Student: The target is a DUF3846 domain-containing protein from Priestia aryabhattai: MLKVIIVEPNEMPYVREIGDGLYCMRKIVGGYIECVNLGIGLTLVCNEEGKLNGLPPNRIVGGDVIAGTFFLTKREANTGDFVDLSELEIEMLMNDFCEFVIGR

The starting binder is a nanobody: QVQLQESGGGLVQAGGSLRLSCAGSGRSLSSFTNAWFRQAPGKEREFVSSIYRGGTSAVYRDSVKGRFTIARDNAANAVYLQMNSLKPEDTAVYYCAAIRIVTRELYWGQGTQVTVSS

In silico complex, binder last:
């Protein structure tokens, strides 16, 4: 199980434990995954073709529109493995992503 | 953009105290989550404490709770880390950071060395 933050369009972000396999990740984003590095080990996982597949706009992150549901996670620097977000990382990310950038 | 400069590090005996300062220039630090990280030789940089963007709520790594206090002074455009009851395990280079993950903005200072001897 992997502790992540789920961000749905027009919704407040929330903490969830998910299966740590590719199947679970693909279910959450609705397709093949794309990983975007956010610095300090933090990673955004979204639908690779979200805009092409017409998923709703969600957030603007670093000037780019992220379409559809995405989740925030952490990757181990040496292995690239997905690992749990710490309580401290969760609070920082929740604070940052609590605003609705597109449409509000 | 934002430039950060740490100061206040040094050598201190176990049980002692130090106050680290992080001076910001360019933009107001209150526009960011302000954080302290530390890195001991041969280890990964680890989170120590943060104060949230636009607020006063603070977060601490478990191992420093009750010993360290983070504060932001908007008039001075500075962030502080008061470190009390220091332990040899606290020995590290301490880095100040200004963070806004949603805009992919991450600014680091050059670091200040803290050495705690037993």

Where do they meet?

Tutor: Numbering each chain sequentially, the target offers a helical stretch with L88, E91, M92, L93, N95, D96 and F97, strand residues including V36 to G39, L42 and V61, and loop residues including I40, G62 and E99. The nanobody's CDR3 lies across this mix of hydrophobic and acidic side chains, while CDR1, CDR2 and the framework help cover the helix. All structures and effects on binding here come from computation rather than experiment. Each mutant is compared with the reference, the best design so far.

Student: In the binder's CDR3, R104 hydrogen-bonds to the backbone of target N37 and lies against L38, V61 and G62. What does R104→Y do?

Tutor: Computed binding holds steady. Tyrosine loses the hydrogen bond but keeps the other contacts and reaches target V36, while binder R53 gains a salt bridge to target D96. Arginine appears replaceable, though the reference keeps it.

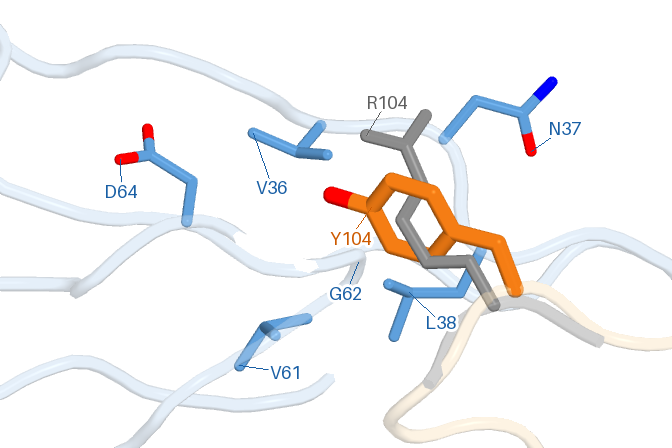
R104→Y beside target V36, N37, L38, V61 and G62, with the old side chain gray, the new one orange and target residues blue. Only one of the repeated predictions is pictured each time, with dashes for its possible hydrogen bonds; some don't hold up in repeat predictions, and the text doesn't count them.

Student: Y52 in CDR2 touches target E91, M92 and N95, with a hydrogen bond to E91. How about Y52→W?

Tutor: It is predicted to be harmless, but no improvement. Tryptophan still meets E91 and M92, without the hydrogen bond or the N95 contact. A larger ring seems to add nothing, so tyrosine stays.

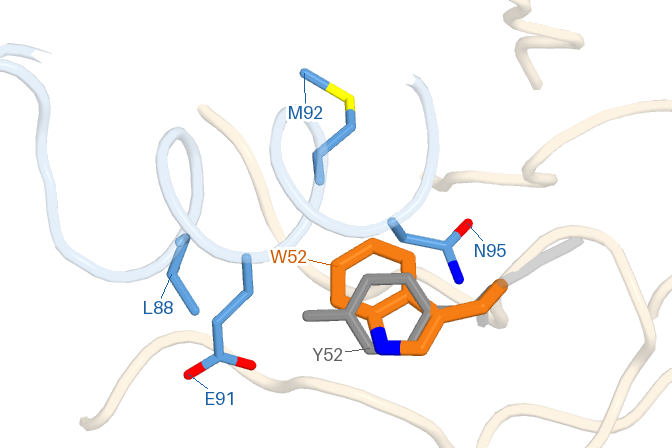
Y52→W with target L88, E91, M92 and N95.

Student: Back at R104, beside target N37, L38, V61 and G62, what if the charge is reversed with R104→E?

Tutor: Computed binding goes down, and the mutant cannot be placed reliably on the target. A carboxylate probably suits neither the hydrophobic patch nor the nearby target D64.

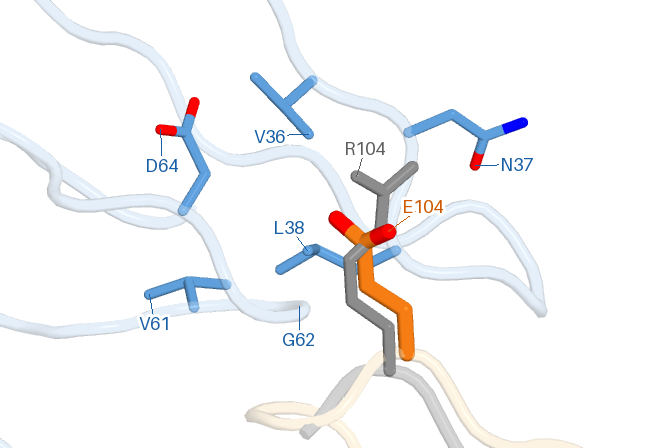
R104→E with target N37, L38, V61, G62 and D64.

Student: And R104→L, against those same target residues?

Tutor: It performs about as well as the reference in silico. Leucine keeps L38, V61 and G62 but loses the N37 bond, and binder R53 again pairs with target D96. Arginine, tyrosine and leucine all offer substantial nonpolar surface without negative charge, which may be enough here. The reference is unchanged.

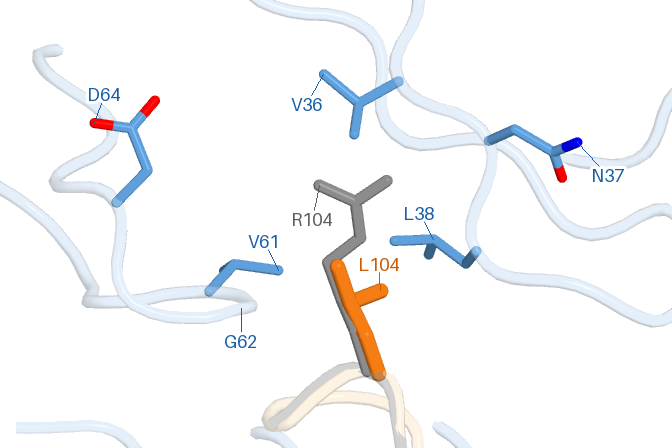
R104→L with target V36, N37, L38, V61 and G62.

Student: I101 in CDR3 nestles among target L38, L42, L93 and F97, and its backbone bonds to D96. What about I101→L?

Tutor: Predicted binding barely moves. Leucine keeps the backbone bond and gives up F97 for contacts with M92 and D96. Reshaping a hydrophobic side chain of the same size looks like an even trade, and isoleucine remains.

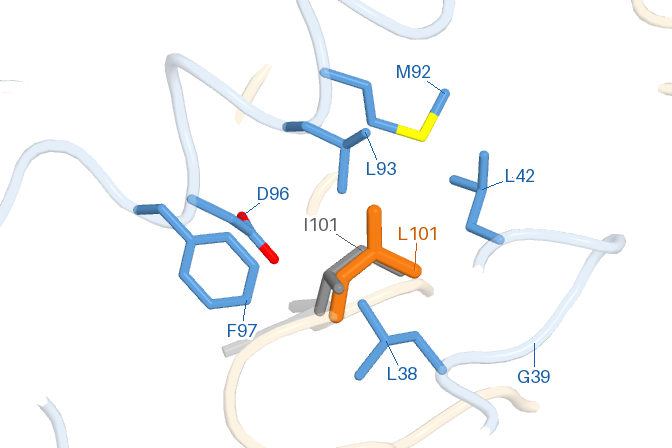
I101→L among target L38, L42, M92, L93, D96 and F97.

Student: L106, later in CDR3, rests against target I40. What happens with L106→A?

Tutor: The mutant is predicted to bind more weakly, and its position on the target is uncertain. Alanine may be too short to cover I40 or support the loop.

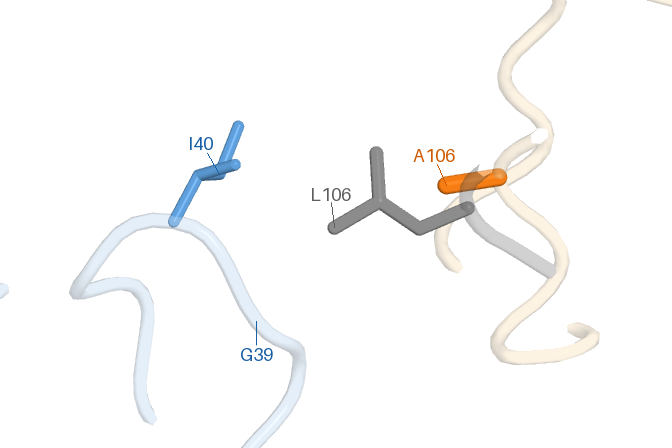
L106→A near target G39 and I40.

Student: T103 in CDR3 only grazes target G62. What does T103→Y give?

Tutor: It underperforms in silico, with no dependable binding geometry. The ring might crowd the loop, but so light an original contact explains little.

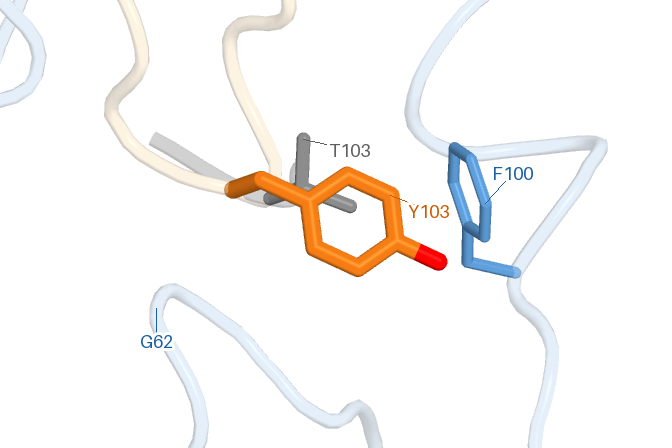
T103→Y near target G62 and F100.

Student: Returning to L106 and its contact with target I40, how does L106→P fare?

Tutor: That change is predicted to be harmful, and no convincing complex emerges. Like alanine, proline lacks leucine's reach, and it also constrains the backbone. Either could unsettle CDR3.

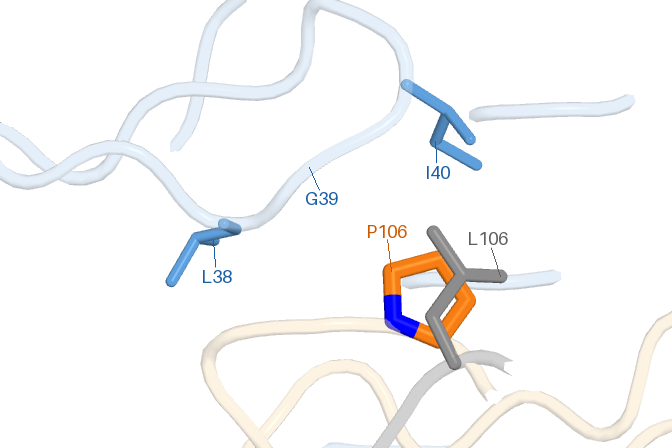
L106→P near target L38, G39 and I40.

Student: R100 in CDR3 brushes target D96 and E99. What about R100→Y?

Tutor: Down goes computed binding, with no trustworthy placement. A positive charge near those acids may matter even when direct contact is light.

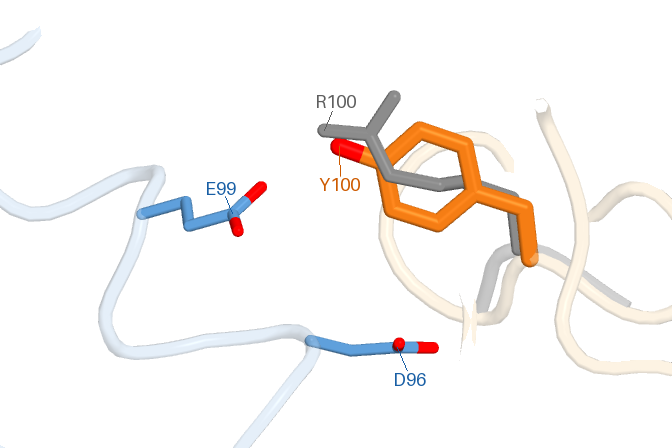
R100→Y near target D96 and E99.

Student: In CDR1, T33 contacts target M92. What is the effect of T33→S?

Tutor: Weaker binding is predicted, and the docking is unresolved. Serine removes only a methyl group, and there are no reliable new contacts to show why that should matter.

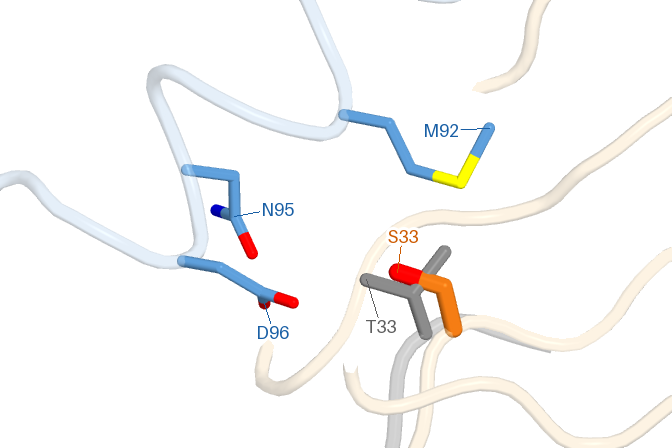
T33→S with target M92, N95 and D96.

Student: And T33→D, at that same contact with target M92?

Tutor: Computed binding stays about level, so threonine is retained. Aspartate loses M92 and sits near the like charge of target D96, and binder I101 loses target F97. A new salt bridge from binder R53 to D96 may compensate. Since aspartate also lacks the methyl, that loss alone cannot explain the serine result.

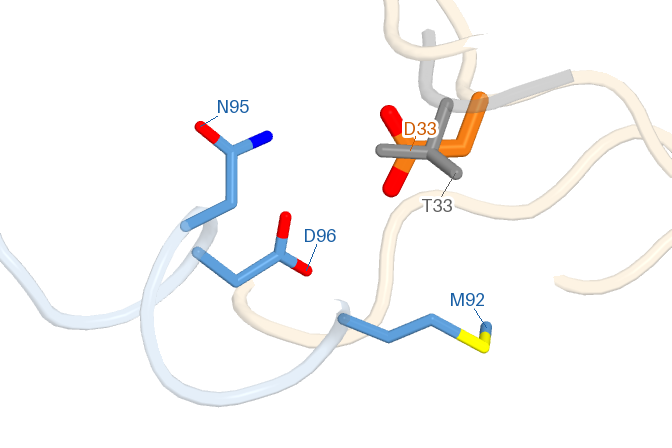
T33→D with target M92, N95 and D96.

Student: What about I101→F, where isoleucine touches target L38, L42, L93 and F97 and bonds to D96 through its backbone?

Tutor: Computed binding goes up sharply, and this mutant becomes the reference. Phenylalanine keeps L38, L42, L93 and the backbone bond, drops F97, and adds I40, M92 and contact with D96. The ring probably fills this hydrophobic hollow better than isoleucine or leucine. Binder R100 now presses against D96 and R104 reaches target V36, while L106 lets go of I40, so that particular contact seems dispensable in this design.

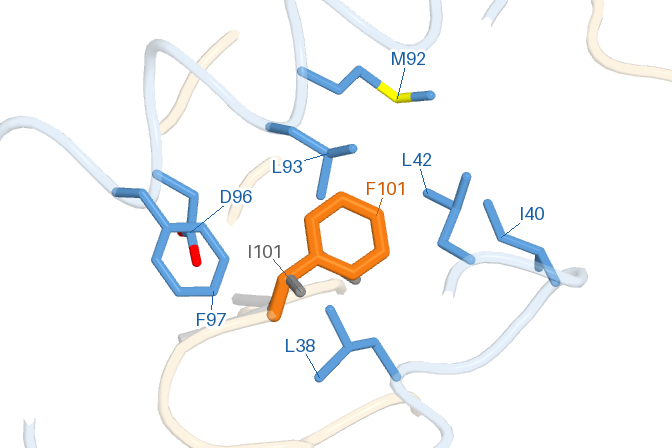
I101→F among target L38, I40, L42, M92, L93, D96 and F97.

Student: R53 in CDR2 leans on target E99 and forms a salt bridge with it. How does R53→K compare?

Tutor: It underperforms the new reference in silico. Lysine bridges to both D96 and E99 and bonds to the backbone of target N95, but binder R100 loses its contact and salt bridge with D96. Lysine may gain that partner at R100's expense.

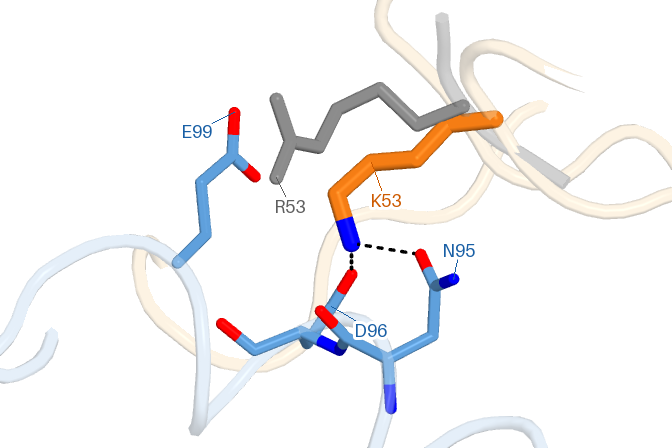
R53→K with target N95, D96 and E99.

Student: Y52 still hydrogen-bonds to target E91 and touches M92 and N95. What does Y52→L do?

Tutor: This mutant is predicted to bind much more tightly and takes over as the reference, carrying F101 with it. Leucine leaves E91 but holds M92 and N95. Binder T33 regains contact with M92, while V102 loses some with target D96. Tryptophan also lacked the E91 bond and brought no gain, so the likely advantage is a smaller, nonaromatic side chain that fits the helix more snugly.

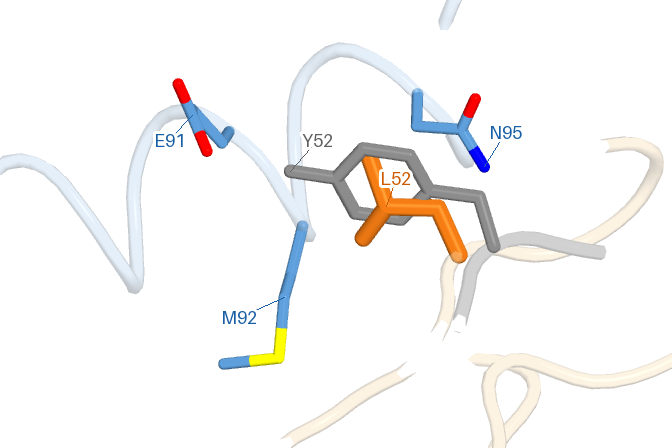
Y52→L with target E91, M92 and N95.

Student: V102 in CDR3 touches target F97, and its backbone bonds to G62 and D96. What about V102→A?

Tutor: The change is predicted to be harmful. Alanine keeps F97 and the G62 bond, but the D96 bond disappears, as does binder R100's close packing against D96. Valine's branched side chain may hold the backbone in position.

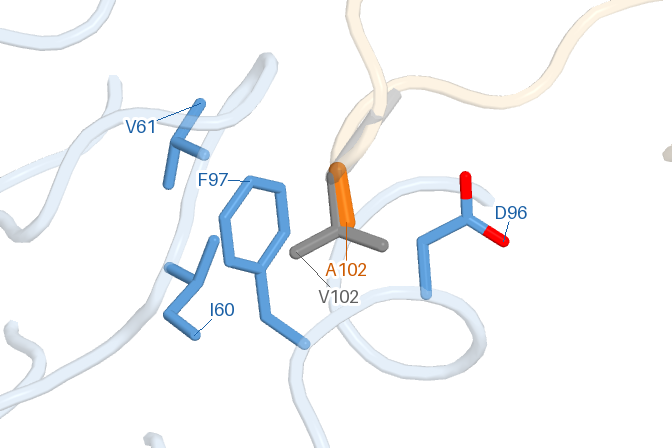
V102→A with target I60, V61, D96 and F97.

Student: R100 now lies against target D96 in a salt bridge. How does R100→H fare?

Tutor: Computed binding falls steeply, and no reliable arrangement is found. Histidine is shorter and mostly uncharged at neutral pH. Together with the tyrosine result, this suggests a need for a long, positive side chain.

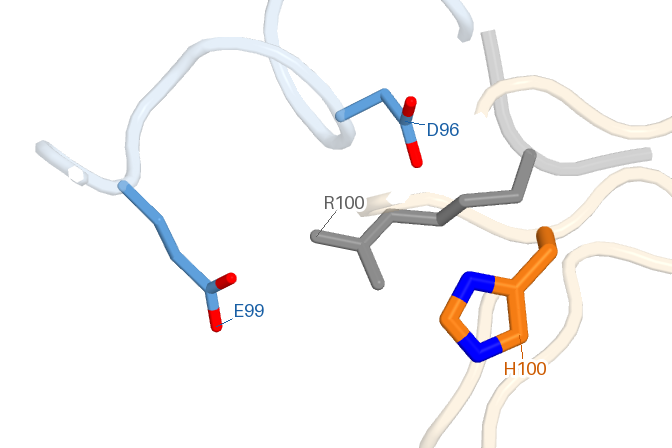
R100→H, laid onto the earlier design's pose, with target D96 and E99.

Student: I99 in CDR3 has only a glancing contact with target I40 in this reference. And I99→V?

Tutor: It is predicted to bind more weakly. Valine makes no consistent contact with the target. So little is lost that the contacts hardly explain it, though isoleucine might help support the loop.

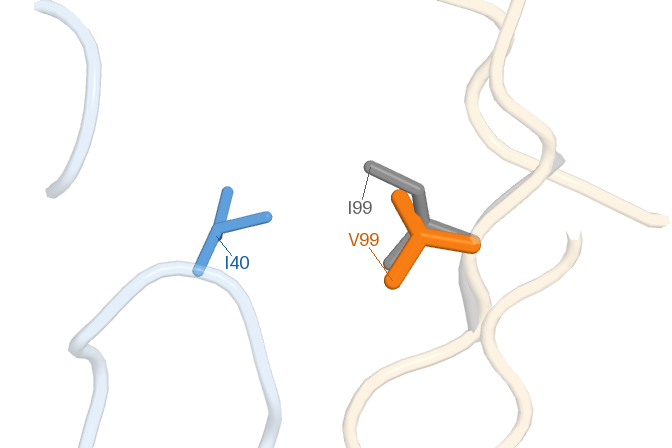
I99→V near target I40.

Student: F101 sits among target L38, I40, L42, M92, L93 and D96. What happens with F101→Q?

Tutor: It underperforms badly in silico. Glutamine keeps the backbone bond to D96 and the other contacts except I40 and M92. Binder I99 picks up M92, while framework F47 loses it. A polar amide is probably a poor filling for this hydrophobic hollow.

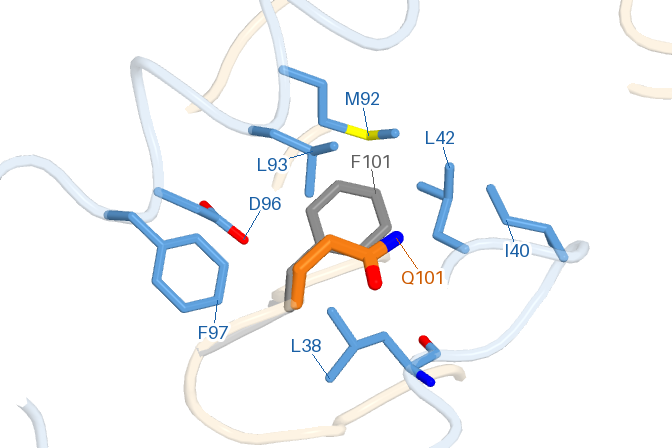
F101→Q among target L38, I40, L42, M92, L93, D96 and F97.

Student: Which design comes out best overall?

Tutor: The one combining I101→F and Y52→L: QVQLQESGGGLVQAGGSLRLSCAGSGRSLSSFTNAWFRQAPGKEREFVSSILRGGTSAVYRDSVKGRFTIARDNAANAVYLQMNSLKPEDTAVYYCAAIRFVTRELYWGQGTQVTVSS

It is predicted to bind far more tightly than the starting nanobody, with moderate confidence in the modelled interface.

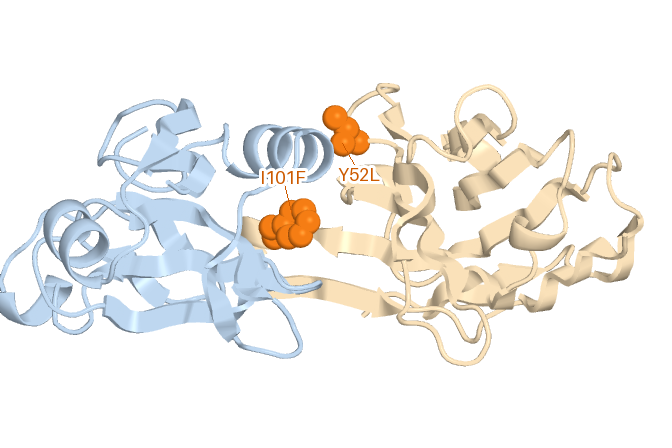
The final complex, with the target pale blue, the binder pale orange and the side chains that differ from the start as orange spheres.

Student: So what does this target want from a binder?

Tutor: The predictions favor phenylalanine at binder position 101, filling the hollow around target L38, I40, L42, M92 and L93, and leucine rather than a large ring at 52, against target M92 and N95. They favor arginines at 53 and 100 facing the target acids D96 and E99, and valine at 102, with its backbone bonded to target G62 and D96. The binder's framework completes the hydrophobic cover, with F47 on target L88 and M92, and F37 and W108 on I40.

Binder position 104 accepts arginine, tyrosine or leucine, but glutamate is disfavored. The predictions also argue against a polar side chain at 101, a ring at 100 or 103, serine at 33, and smaller replacements for I99, V102 or L106, even where the original residue makes little contact with the target.